Mutating a minibinder against a Panacea domain antitoxin

A phenylalanine projects from a helix of the target, an antitoxin SocA-like Panacea domain-containing protein from Flavobacteriales, offering a broad nonpolar ring among charged neighbors. The starting design, an 84-residue minibinder, surrounded that ring with two helices and a loop. All structures and binding outcomes here came from a prediction model, and none was measured.

Target sequence: METKNLKSLVKFIILYCQNKGMSISPLKLQKLLYYIQVWNIIKFDKYTLFDELPEAWVNGPVYRSVYNTFKDKFFRNDNFKYNFDEVKLSEEISQKLKELSLSEDQQKLLFAVLDSYGVMSDEKLVFLTHKESPWNEAREGLSPIERSTNTITVDSIYNYYTARLKKKNA

Starting binder sequence: MDFSGGKSYEELMREVEREDEEELRRVMKAAREDISALKPYSLHAEFFVYLLITFPNYKDSLGSPDPPEGAEEALRRFREARRR

A model of the two together, with the target as the first chain:
Amino acid sequence: METKNLKSLVKFIILYCQNKGMSISPLKLQKLLYYIQVWNIIKFDKYTLFDELPEAWVNGPVYRSVYNTFKDKFFRNDNFKYNFDEVKLSEEISQKLKELSLSEDQQKLLFAVLDSYGVMSDEKLVFLTHKESPWNEAREGLSPIERSTNTITVDSIYNYYTARLKKKNA
Amino acid sequence: MDFSGGKSYEELMREVEREDEEELRRVMKAAREDISALKPYSLHAEFFVYLLITFPNYKDSLGSPDPPEGAEEALRRFREARRR
């Protein structure tokens, strides 16, 4: 399976959330990208929808390229919102889905992740990442307030979630 | 590789979400009532909940790369309370 364009994916996530009436902050965008990767890694055997690894920041996993694109939004805590009517919003969503060229299974998984995590508060999403071993392993030996650029690996995510899911099916 | 055990990935996500919500509620309760009862939980997750309670506006600035102002003092107090 080929990787997808991250800029197209980011715009799709924002449009999807807006169309569903889910508020989407810069923080939530980062966590949705992270959990999209988590579930792709699990379902498609360490496949990632895009290549960038997240860094283990104080408030959870962050994709630095996405942070750099939206720096001012991150500091102002402004939710994303396109000034589109329903018709234009629907057209933009359809265009981004076309650009992503997802298989049926990839699309079903993407929508399932967004529907499940997109309704969560920002603080719940941060809490989830802080209790899970992938972020904690990347921050081993660091204080909770210490900045870090350590990356969270695909193997760390795979091992944590597959072990967690195997317990439920044993 | 199929870890679903016959469940859809939507079902698996809902099960994971229920576990996570129960855990969050338990940690929030302990953080409000008795920080020493949080042992032996993840230091980072426990402290994050402590910050949310201590600095109610922090939830509005989670996109910042920085913890709230006063977080160093809060961490010292949290560690002292947790040792009890």

That phenylalanine was the target's F127. Every mutation was made in the binder, and each variant was compared with the template, meaning the best design so far.

L43A, in binder helix 3, left predicted affinity about the same. The leucine had rested against target P144, whereas alanine found no lasting contact. Other binder residues also covered that proline, which may have made the leucine dispensable. The starting design remained the template.

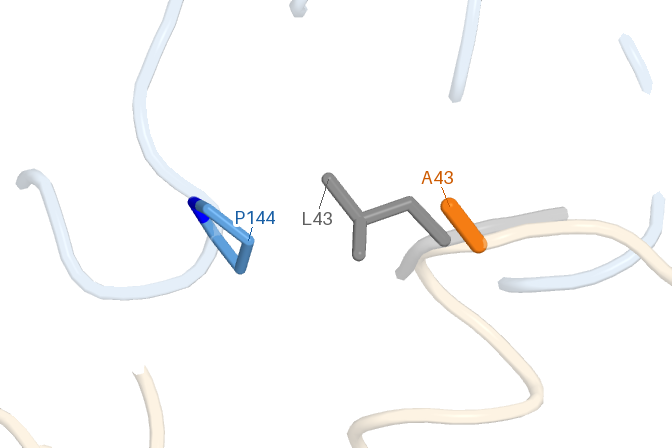
L43A beside target P144, with the old side chain in gray, the new one in orange and target residues in blue. Only one of the repeated predictions is pictured each time, with dashes for its possible hydrogen bonds; the text goes by what most predictions agree on, which may be fewer bonds.

F48A, further along helix 3, weakened predicted binding and was dropped. The phenylalanine had spanned target E123, V126, F127 and H130, but alanine reached only H130. A methyl group probably left too much of this surface uncovered.

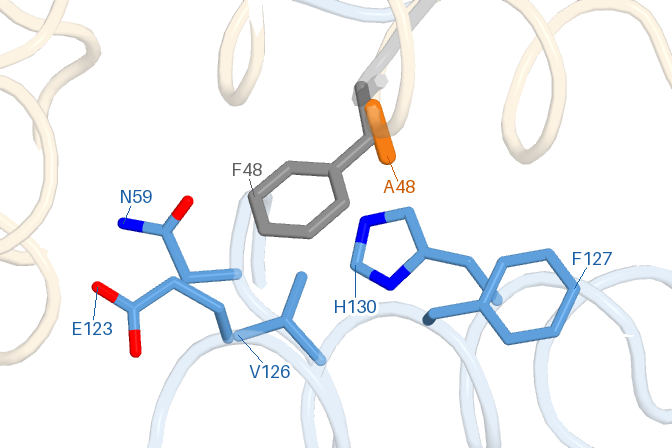
F48A with target E123, V126, F127 and H130.

E19W and E23L in helix 1, together with L52W in helix 3, made predicted affinity fall sharply. The glutamates had formed salt bridges, E19 with target R164 and K168 and E23 with target K131, while L52 had touched target E123. The variant could not be placed reliably and was discarded. Lost charge pairing or added bulk could be responsible, but no single mutation can be blamed.

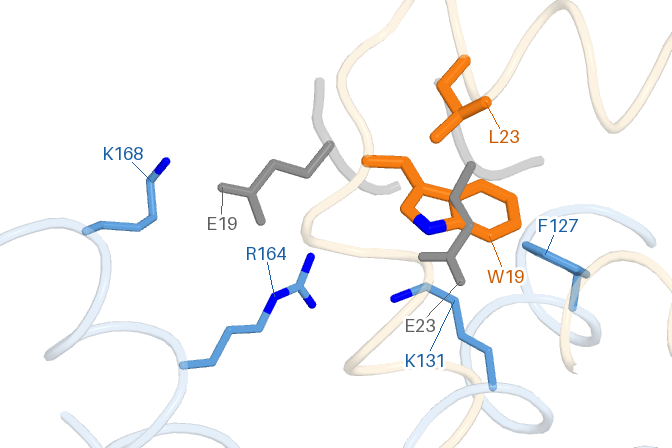
E19W and E23L laid onto the template's pose, near target F127, K131, R164 and K168.

With L24F in helix 1, predicted affinity rose. Leucine had lain against target K124 and F127, and phenylalanine kept both while extending to E123. The larger ring plausibly covered more of the aromatic neighbor and the carbon stems of the charged side chains. This variant became the template.

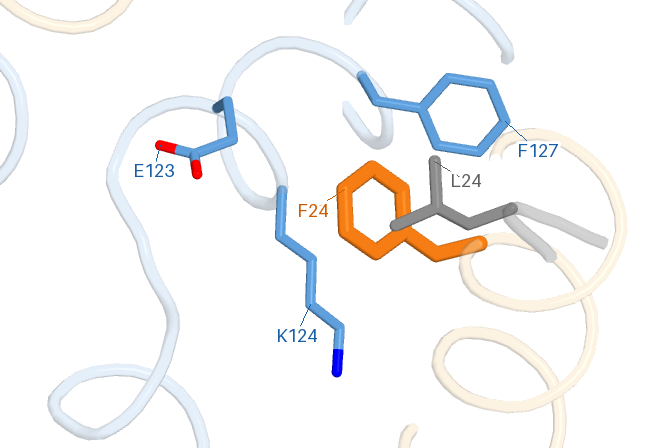
L24F with target E123, K124 and F127.

Combining Y9F and E17A in helix 1 with the loop mutation D66F made little difference to predicted binding. F9 added target L109 to the tyrosine's contacts, A17 settled against target Y117, and F66 traded a salt bridge with target R147 for packing against it. Gains and losses may have canceled, and the template stayed.

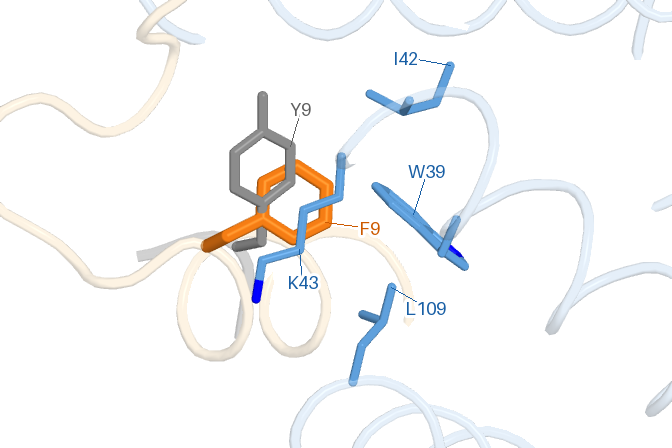
Y9F among target W39, I42, K43 and L109.

The calculation was indifferent to Y9V and D20A in helix 1 plus E46Q in helix 3, so they were not kept. Valine held on to target W39 and K43 but lost I42. A20 gave up salt bridges to target K131 and R164, perhaps offset by removing a negative charge near target E132. Position 46 had no consistent partner before or after.

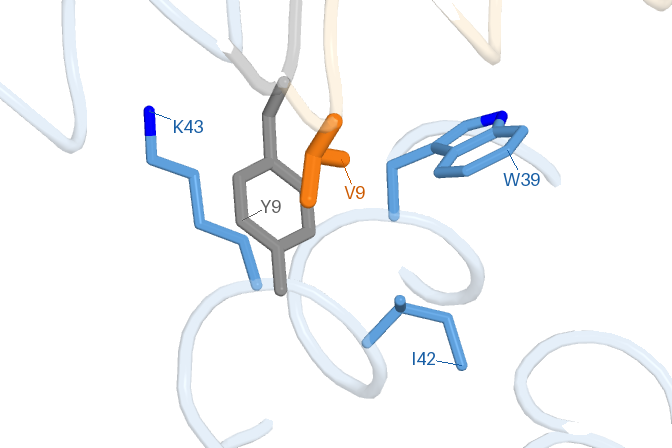
Y9V with target W39, I42 and K43.

V49N, in helix 3, was predicted to destabilize the complex and was set aside. Valine had pressed against target F127, which asparagine only grazed. A polar amide is probably a poor substitute for a branched hydrocarbon beside that ring.

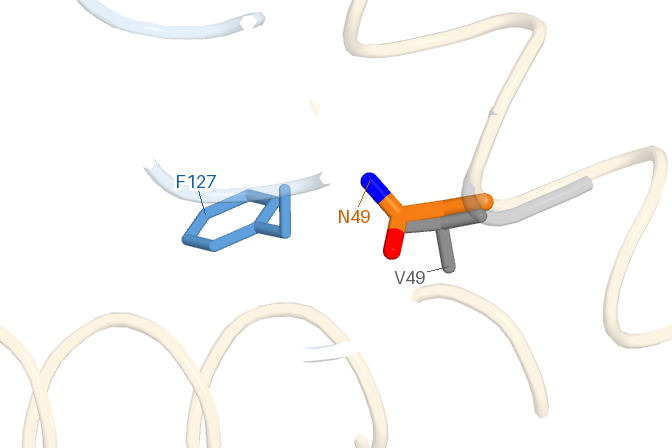
V49N next to target F127.

Y9I brought no clear change in predicted affinity and was not adopted. Like valine, isoleucine touched target W39 and K43 without reaching I42, suggesting that this end of helix 1 did not need an aromatic ring.

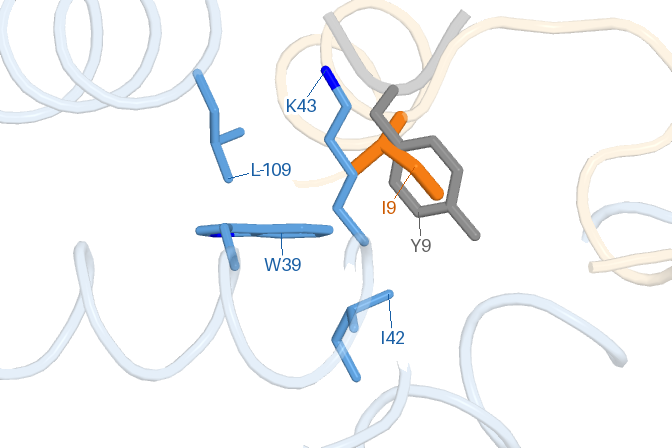
Y9I with target W39, I42, K43 and L109.

E17A, F48H and the loop mutation G63N were together favored by the calculation. In helix 1, E17 had only brushed target S116 and M120, whereas alanine sat against Y117. In helix 3, H48 retained contact with target E123, V126 and F127, lost H130, and added a hydrogen bond to the E123 backbone.

Where glycine had scarcely met the target, N63 nestled against P26, L27, F74 and N77, forming hydrogen bonds to N77 and the L27 backbone. The new polar contacts plausibly helped, although the mutations arrived together and their shares cannot be separated. All three joined L24F in the template.

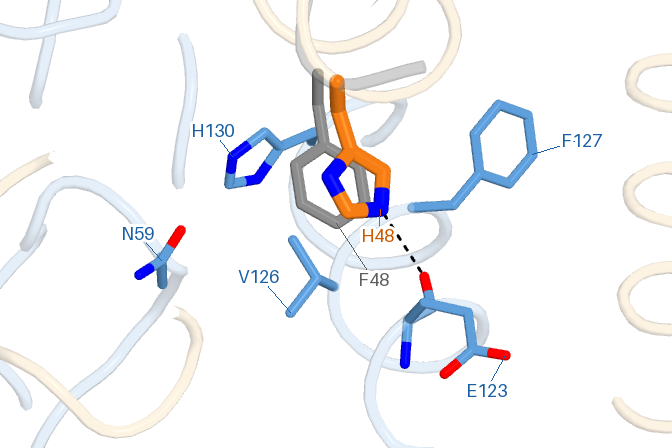
F48H with target E123, V126, F127 and H130.

Predicted binding was weaker with F3L in the opening loop, K59H in helix 4 and A71Y in helix 5. L3 preserved the phenylalanine's contacts with target T162, L165, K166 and N169. H59 still touched target E123 but lacked the lysine's salt bridge, and Y71 gained packing against target I145 as binder P67 lost it. Either loss might have mattered, but neither was isolated. The template was retained.

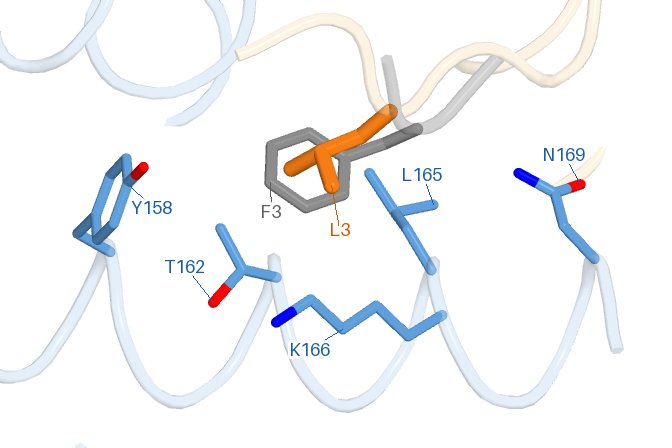
F3L near target T162, L165, K166 and N169.

M13I, in helix 1, left predicted affinity roughly level and was not carried forward. Isoleucine kept target W39, A112 and V113 while exchanging S116 and Y117 for L109. This largely nonpolar patch seemed to accept either hydrophobic shape.

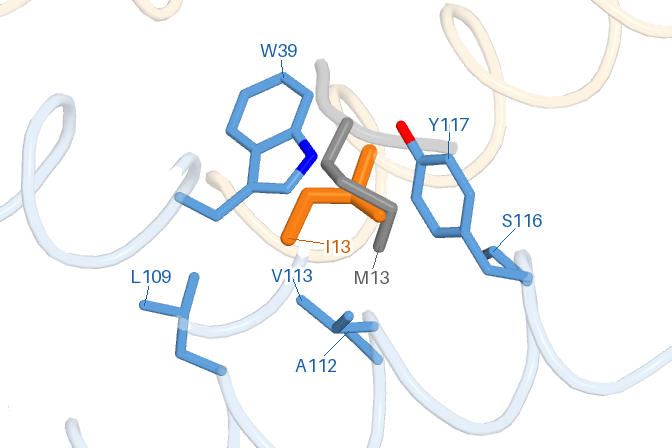
M13I among target W39, L109, A112, V113, S116 and Y117.

Y9W was neither favored nor disfavored by the calculation, and the template stood. Tyrosine in this template touched target I42 and K43, and tryptophan did the same, so the extra ring area found no new partner.

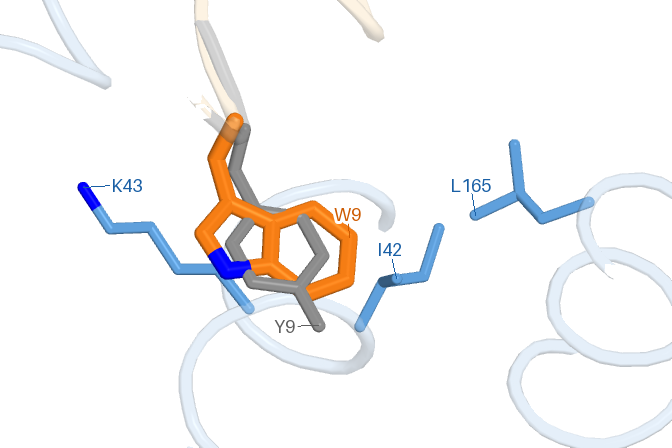
Y9W with target I42, K43 and L165.

Predicted affinity fell with H48M, so histidine stayed. Methionine covered target E123, V126 and F127 and also reached H130, but the hydrogen bond to the E123 backbone disappeared. Taken with the alanine result, this suggests that the site preferred a flat ring, with histidine offering a polar anchor as well.

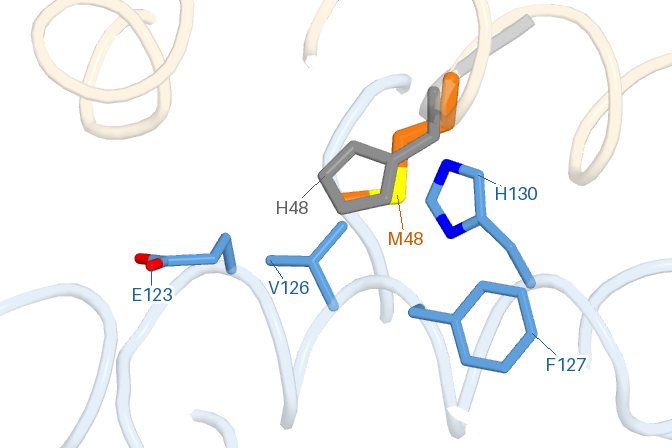
H48M beside target E123, V126, F127 and H130.

N63M was disfavored by the calculation and was not kept. Methionine touched only target S25, giving up the asparagine's packing and its hydrogen bonds to target L27 and N77. Binder D60 also lost its backbone hydrogen bond to N77. The short amide probably held this loop in a way that a longer, nonpolar chain could not.

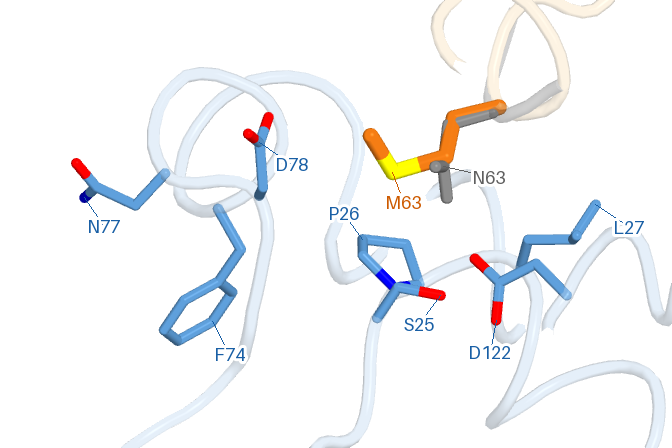
N63M with target S25, P26, L27, F74 and N77.

Y9I, H44N and L75Y, in helices 1, 3 and 5, together left predicted binding much as it was. I9 swapped target I42 for W39. N44 kept the histidine's contacts with target H130, W135 and P144 and gained a hydrogen bond to N136, while binder S42 lost its own to that residue. Y75 stayed on target P144 but exchanged I145 for S143. These looked like even trades, and none was adopted.

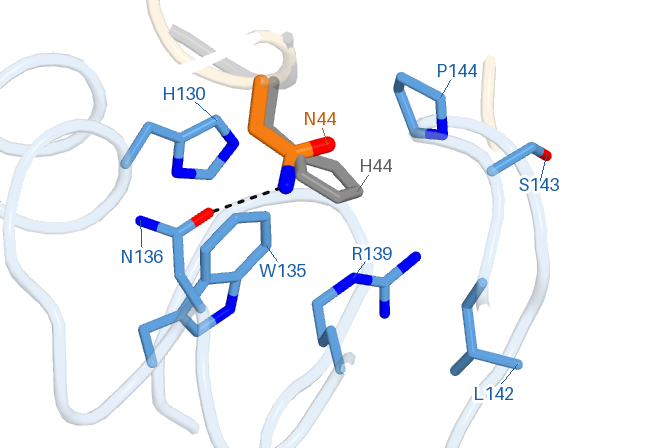
H44N among target H130, W135, N136 and P144.

V27L, in helix 1, had no appreciable effect on the predicted stability of the complex. Both side chains leaned on target F127, and the longer leucine reached nothing new, so valine remained.

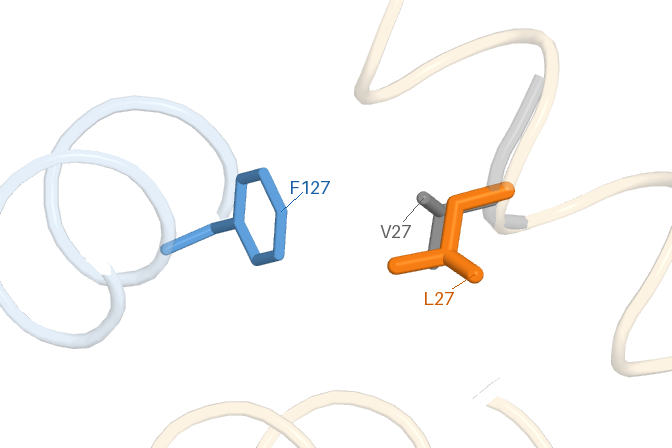
V27L beside target F127.

The best design overall carried E17A, L24F, F48H and G63N. Its predicted binding was stronger than that of the starting design, and its interface was modelled with confidence.

Final binder sequence: MDFSGGKSYEELMREVAREDEEEFRRVMKAAREDISALKPYSLHAEFHVYLLITFPNYKDSLNSPDPPEGAEEALRRFREARRR

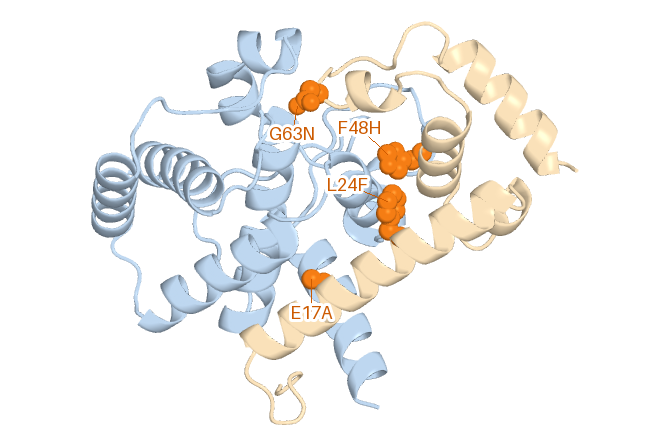
The whole final complex, with the target in pale blue, the binder in pale orange and side chains that differ from the start as orange spheres.

The predictions favored a binder that encloses target F127 and its neighbors with an aromatic residue at position 24, a nonpolar side chain such as valine at 49 and a ring at 48, where histidine could also hydrogen bond to the target backbone. At binder position 63, they favored asparagine, whose short amide engaged target L27 and N77. There was more freedom at binder positions 9, 13 and 27, where the hydrophobic replacements tried were tolerated without a clear gain.

The calculation argued against alanine or methionine at binder position 48, asparagine at 49 and methionine at 63. More tentatively, because the evidence came from combined mutations, it favored keeping the binder's E19, E23 and K59 paired with opposite charges on the target and avoiding bulky aromatics at positions 52 and 71.